The surface this binder covered lay toward the N-terminal end of a phospholipase A2 inhibitor-like protein from the sea anemone Actinia tenebrosa. It combined short strands, a small helix and the loops around them, with hydrophobic side chains set among polar and charged ones.

Here is the target sequence: MQYNKLTKLKSEYFNNAPSIKSFDLHNNRLKILQAHSFEGLPNLKMLDLTGNHIRDIEPQALNGLPYLTYLSLDDNQLTELKAGTFDPAVRLRNLYITQNQIESMDHDVVNVLSQLQNFRLSENKIQRLPAGIFKGMMNLETLDIRKNKITELKGGHFKDNSKLGQL

And here is the starting design, a 68-residue minibinder: MDPIAFAQRLDGSYFVGSLVGDPLELTPLARLSARERAELSAELGIDLDDDDRSWFLAARARARRRRR

Predicted structure:
Amino acid sequence: MQYNKLTKLKSEYFNNAPSIKSFDLHNNRLKILQAHSFEGLPNLKMLDLTGNHIRDIEPQALNGLPYLTYLSLDDNQLTELKAGTFDPAVRLRNLYITQNQIESMDHDVVNVLSQLQNFRLSENKIQRLPAGIFKGMMNLETLDIRKNKITELKGGHFKDNSKLGQL
Amino acid sequence: MDPIAFAQRLDGSYFVGSLVGDPLELTPLARLSARERAELSAELGIDLDDDDRSWFLAARARARRRRR
């Protein structure tokens, strides 16, 4: 067990490395993704935050990541997905948020992610999907919502998702 | 010490991150001495004779397993 784990990100850590395209911070101790933390990484395409302790993502935390295509927040401590959180990362194709504690999602939190192909939300605490949650996600191919608390699925949730394979 | 971060740049070069005092320090693999590379490899339990890409991927995979 290592004592020297990262607990905060500061944009100045990246002042001399703006060309990073892939950044793996798995198994650190980050608790909050603070606003502007990644603005020193304008070329980032892949960000892996698996296995941290993230319970909150501040507004504008993902600002400055227009090329991000892969984001893993697996195995963190999120309880909700708030509108606006992913708005800066419009090119996301893969979004993994499994093994969190999500109980609620704003109905428009992911509607901006028109390029998203794979969305994983398994092993959370979701009871109901908000109406319109997947509206506009025309490229969604896989959605994993297994091991949640969902008691019913309504066909209207998926009416825009013509490329969606099996849940 | 044990790496806590792994990064790659657009030009293909690989970096490992460690804490040096307060700030995260990203160090290119090309700047590690043979001794530093050997010490990191021993710490992570990986083979020393790999090229930078193979070493980086092995080191990252080993760090993921060790920290769980």

All structures and outcomes here came from computational prediction, and none was measured. Each round altered the binder, always working from the best design so far.

## Round 1: position 19

The first substitution was L to I at position 19, in the binder's second strand. The starting design had no reliable placement on the target, so the leucine had no assignable contacts. Against that design, the variant ranked about equally for predicted binding and was set aside. The isoleucine lay against target N4, K5 and L6, but this brought no clear advantage.

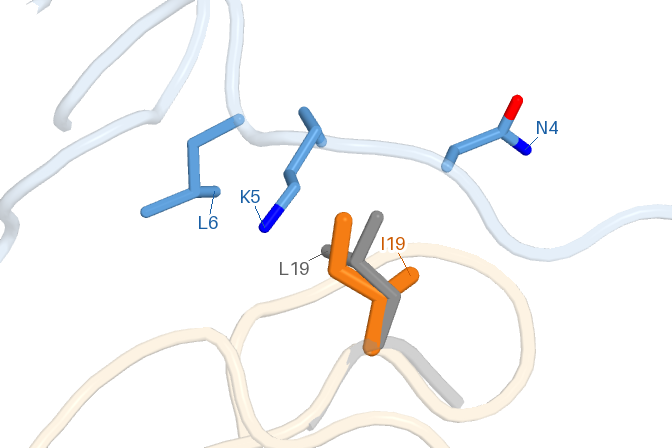
L to I at position 19, with the old side chain gray, the new one orange, and target N4, K5 and L6 blue. Each close-up shows one of several predicted models, with close polar atoms joined by dashes; some don't hold up in repeat predictions, and the text doesn't count them.

## Round 2: positions 15 and 67

Still on the unplaced starting design, F to W at position 15, in the second strand, came with R to P at position 67, in the tail. Together they helped predicted binding, and both were carried forward. Neither new residue touched the target consistently, so their contacts did not explain the gain, and neither could be credited alone.

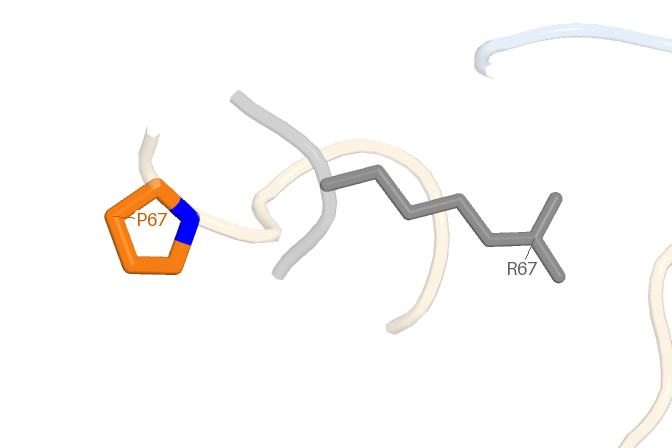
R to P at position 67, with the old binder laid onto the new pose and no target residue near enough to draw.

## Round 3: position 60

R to Y at position 60, in the second helix, replaced an arginine that formed a salt bridge with target D24. Following this substitution, predicted binding was reduced, and the arginine stayed. The variant could not be placed with confidence, perhaps because a neutral aromatic ring was a poor replacement for a positive charge beside an aspartate.

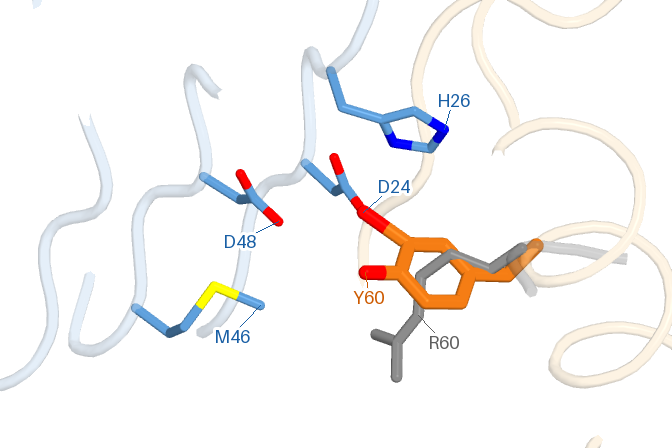
R to Y at position 60, with target D24, H26, M46 and D48.

## Round 4: positions 4 and 64

Next came I to M at position 4 and R to E at position 64. The isoleucine, in the first strand, touched target L6 and made a backbone hydrogen bond to N28. The arginine, in the second helix, formed salt bridges with target D24 and D48 and contacted H26. Against the best design so far, the variant ranked far lower for predicted binding and was dropped. No dependable pose remained. Repulsion between glutamate and the aspartates was a plausible cause, though the methionine may have contributed.

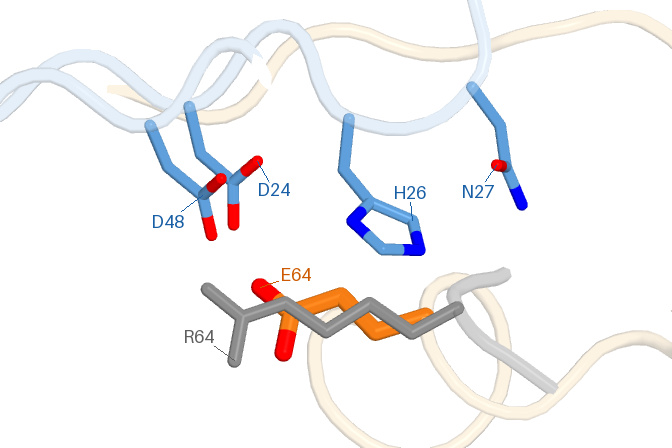
R to E at position 64, with target D24, H26, N27 and D48.

## Round 5: position 24

L to F at position 24 enlarged a third-strand residue resting on target L6 and Y13. This neither helped nor hurt predicted binding appreciably, and leucine remained. Phenylalanine kept those neighbors and also reached target F23, suggesting that this hydrophobic patch accepted either an aliphatic or an aromatic partner.

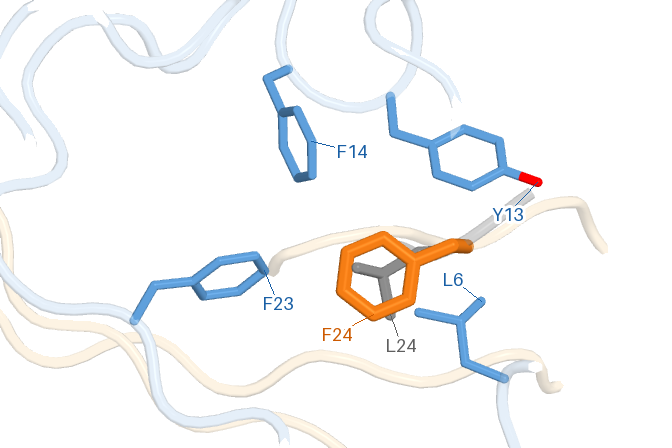
L to F at position 24, with target L6, Y13, F14 and F23.

## Round 6: position 66

In the tail, R to H at position 66 replaced an arginine lying against target Y3. Afterward, modelled binding was essentially unaltered, and the substitution was not kept. Histidine found no lasting partner, while binder R9 picked up target A17. The contact with the tyrosine apparently mattered little.

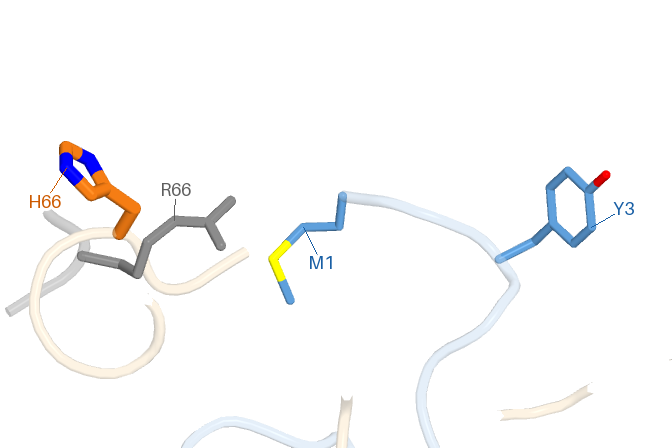
R to H at position 66, with target M1 and Y3.

## Round 7: positions 8 and 9

Q to F at position 8 and R to Q at position 9 changed neighbors in the first strand. Binder Q8 paired its backbone with target K21 and S22, while R9 hydrogen-bonded to target S19 and touched I20. The variant ranked far below the best design so far for predicted binding and was discarded. It had no trustworthy pose. Disturbed strand pairing was one possible reason, but the two effects could not be separated.

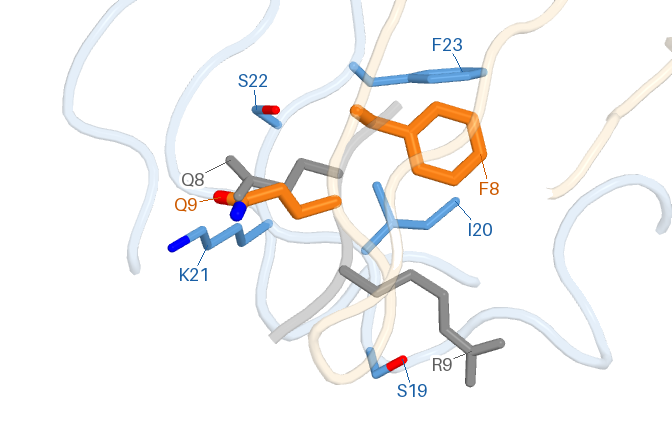
Q to F at position 8 and R to Q at position 9, laid onto the earlier design's pose, with target S19 through F23.

## Round 8: position 4

I to T at position 4 changed only the isoleucine that touched target L6 and bonded through the backbone to N28. It hurt predicted binding severely and was rejected. The binder's placement became uncertain. Threonine is branched like isoleucine but smaller and polar, so this site probably depended on hydrophobic bulk.

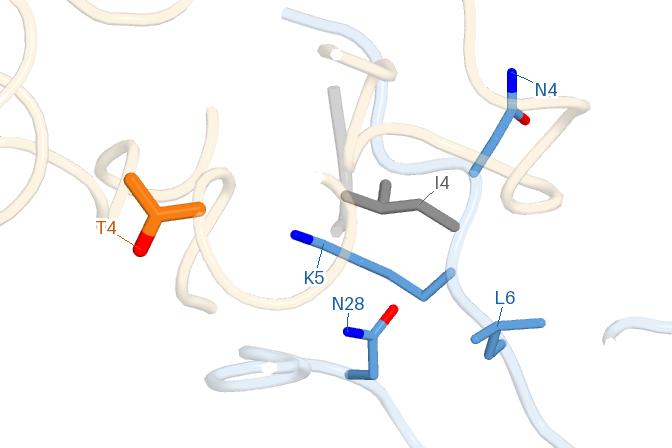
I to T at position 4, laid onto the earlier design's pose, with target N4, K5, L6 and N28.

## Round 9: positions 9 and 10

R to P at position 9 was paired with L to V at position 10. The arginine contacted target S19 and I20, and the leucine, in the following loop, touched target S19, K21 and N43. Following these substitutions, predicted binding was about the same, and neither was kept. Proline and binder W15 both met target P18, while valine retained the leucine's backbone bond to S19 but lost K21 and N43. Gains and losses may have balanced.

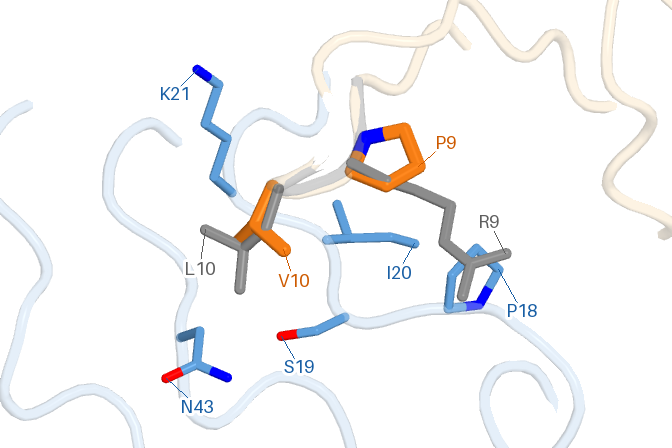
R to P at position 9 and L to V at position 10, with target P18 through K21 and N43.

## Round 10: position 23

P to E at position 23 replaced a third-strand proline that only grazed target Y13. Compared with the best design so far, this variant ranked higher for predicted binding and took its place. Glutamate formed a salt bridge with target K10 and both hydrogen-bonded to and leaned on Y13, while binder L26 reached target F14. Complementary charge probably helped, and removing proline may also have relaxed the strand.

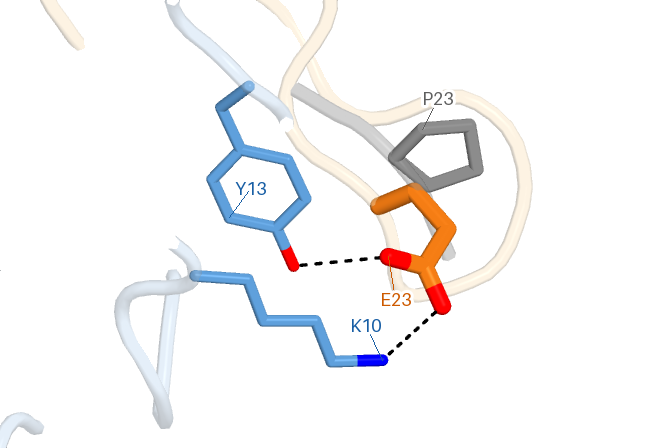
P to E at position 23, with target K10 and Y13.

## Round 11: positions 23 and 26

E to A at position 23 and L to G at position 26 trimmed the third-strand side chains facing target K10, Y13 and F14. The pair hurt predicted binding and was dropped. Alanine still touched target Y13 but made no polar bonds, and glycine held no regular contact. Binder R9 and L19 also lost packing. Either truncation, or both, could have been responsible.

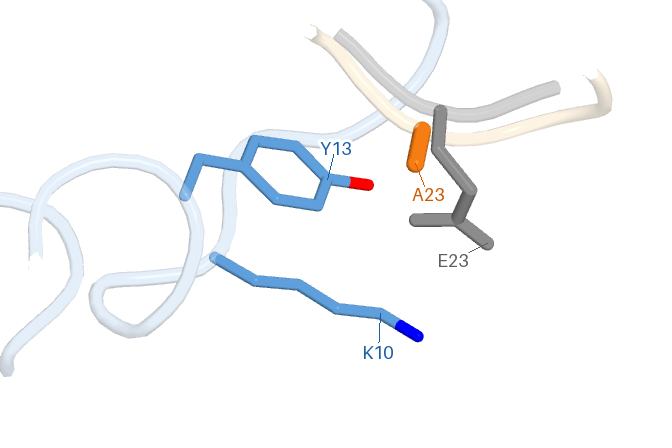
E to A at position 23, with target K10 and Y13.

## Round 12: position 9

R to W at position 9 replaced the arginine lying along target S19 and I20. With this substitution, predicted binding was sharply reduced, so arginine stayed. No convincing pose emerged. A broad, rigid indole may have been unable to fit beside this target loop as a flexible arginine could.

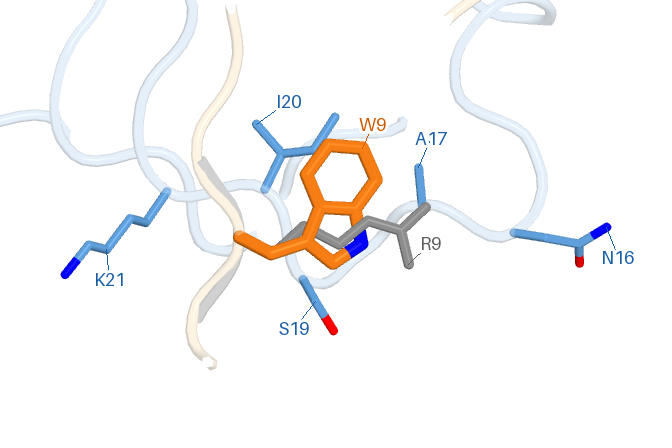
R to W at position 9, with target N16, A17, S19, I20 and K21.

## Round 13: position 6

F to T at position 6 altered a first-strand residue that paired its backbone with target D24 and rested against H26. The variant ranked above the best design so far for predicted binding and was adopted. Threonine kept the backbone bond and gave up H26. Elsewhere, binder W15 reached target A17, binder L24 reached target F23, and binder A63 gained a backbone hydrogen bond to target K5, although binder R60 lost its salt bridge. A smaller, strand-favoring residue may have let the whole interface settle better.

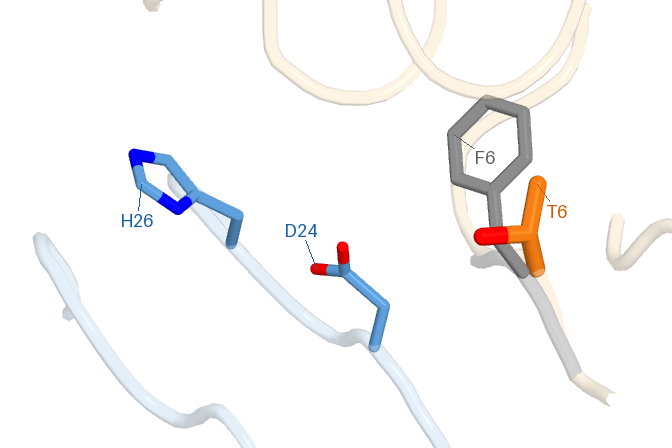
F to T at position 6, with target D24 and H26.

## Round 14: position 9

R to I at position 9 removed an arginine then hydrogen-bonding to target S19 and touching I20. This hurt predicted binding badly and was not retained. Isoleucine contacted target P18, S19 and I20, but the binder shifted. Despite new contacts elsewhere, its Q8 lost a hydrogen bond to target S22 and its L24 left target F23. Branched bulk near the backbone may have displaced the strand.

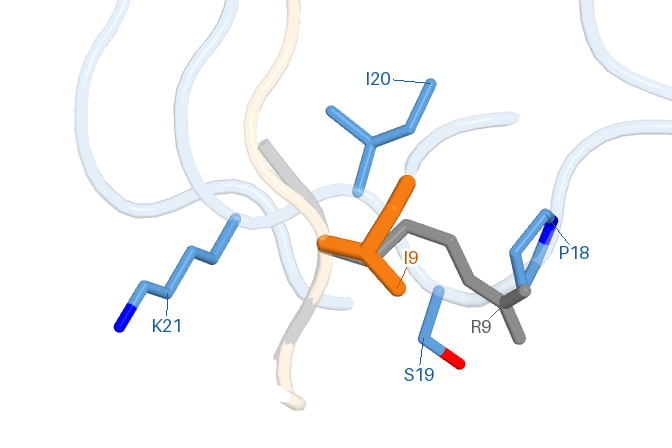
R to I at position 9, with target P18, S19, I20 and K21.

## Round 15: position 15

W to T at position 15 shrank the second-strand residue resting on target A17. Following the substitution, modelled binding was greatly reduced, and tryptophan was retained. Threonine merely brushed target I20, and the pose moved, costing binder R9, L24 and A63 contacts with target S19, F23 and K5, respectively. The large ring probably helped to position the binder.

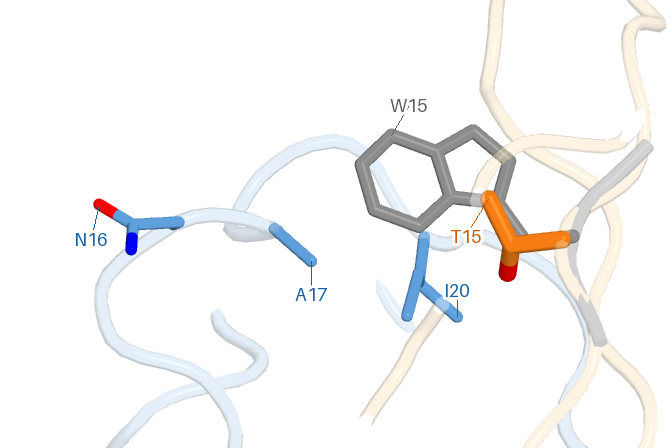
W to T at position 15, with target N16, A17 and I20.

## Round 16: position 5

A to L at position 5 enlarged a first-strand residue in only faint contact with target F23, D24 and L25. Set against the best design so far, the variant ranked far lower for predicted binding and was discarded. It could not be docked reliably. The alanine probably occupied a tight space beside the paired strands, with no room for leucine.

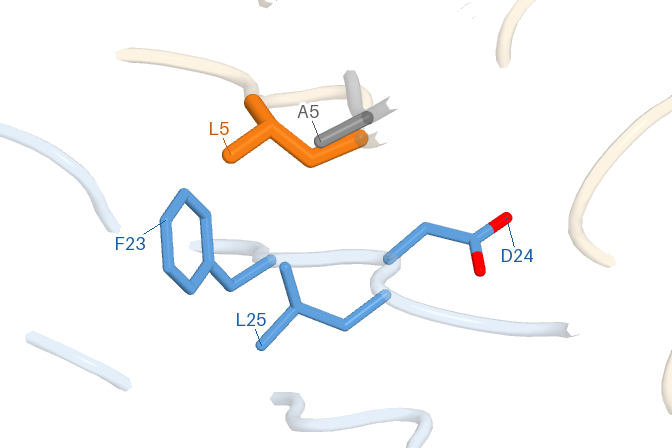
A to L at position 5, with target F23, D24 and L25.

## Round 17: position 64

R to V at position 64 removed the arginine that bridged target D24 and D48, lay against H26 and made a backbone hydrogen bond to N27. It hurt predicted binding greatly, and arginine stayed. Valine made no persistent contact, and binder A63, R65 and P67 all lost hold of target K5. The arginine's charge and reach likely anchored the helix end and tail.

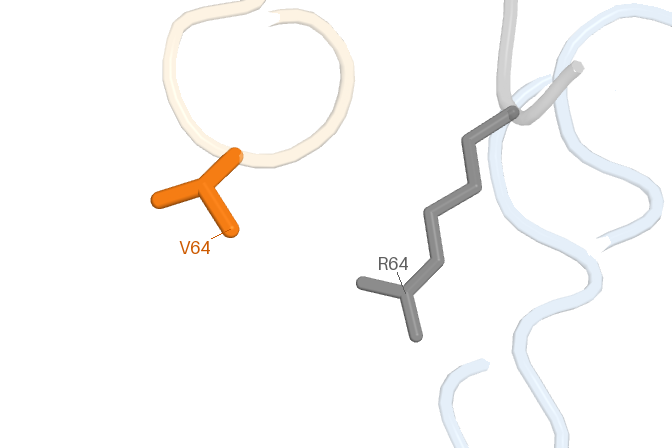
R to V at position 64, with the old binder laid onto the new pose and no target residue near enough to draw.

## Round 18: position 9

R to A at position 9 cut back the arginine contacting target S19 and I20. Following this substitution, predicted binding was enhanced, and alanine was kept. It touched only target S19, without the hydrogen bond, and binder L10 lost its packing there. The contacts did not explain the gain, though a compact residue may simply have fitted more easily, consistent with proline being tolerated in a pair while tryptophan and isoleucine fared poorly.

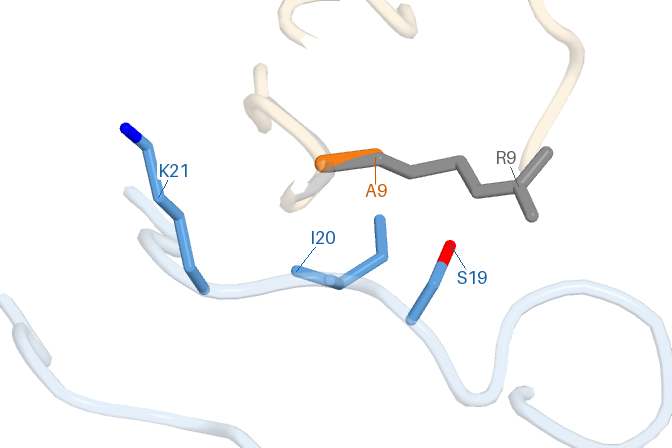
R to A at position 9, with target S19, I20 and K21.

## The resulting design

The best design overall had this sequence: MDPIATAQALDGSYWVGSLVGDELELTPLARLSARERAELSAELGIDLDDDDRSWFLAARARARRRPR

It carried F to T at position 6, R to A at 9, F to W at 15, P to E at 23 and R to P at 67. It ranked far above the start for predicted binding, with a confidently modelled interface.

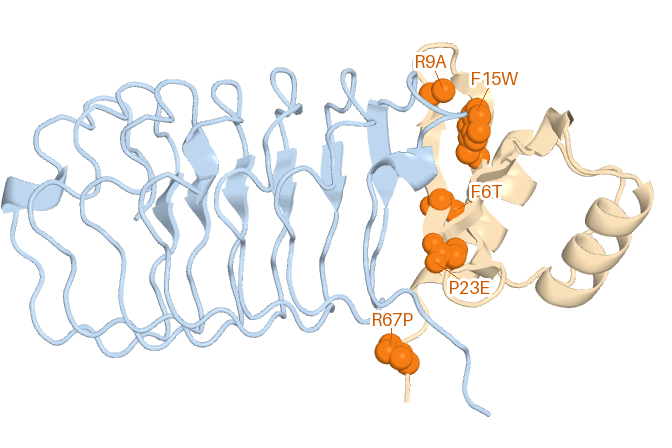
The final complex, with the target pale blue, the binder pale orange, and side chains that differ from the start as orange spheres.

So what did this target want? The predictions favored a binder strand pairing its backbone with target S19, K21, S22 and D24 through binder positions 6, 8 and 10. Along that strand they preferred hydrophobic isoleucine at 4, small alanines at 5 and 9, and threonine over phenylalanine at 6.

Around the strand, they favored tryptophan at 15 against target N16 and A17, and hydrophobic residues at 19, 24 and 26 covering target L6, Y13, F14 and F23. Complementary charges completed the interface, with glutamate at 23 facing target K10 and arginine at 64 facing target D24 and D48, beside a tail lying along target K5, N27 and R29.

They disfavored enlarging position 5, placing bulky hydrophobic residues at 9, putting threonine at 4 or 15 or tyrosine at 60, trimming 23 and 26 together, and giving up the arginine at 64.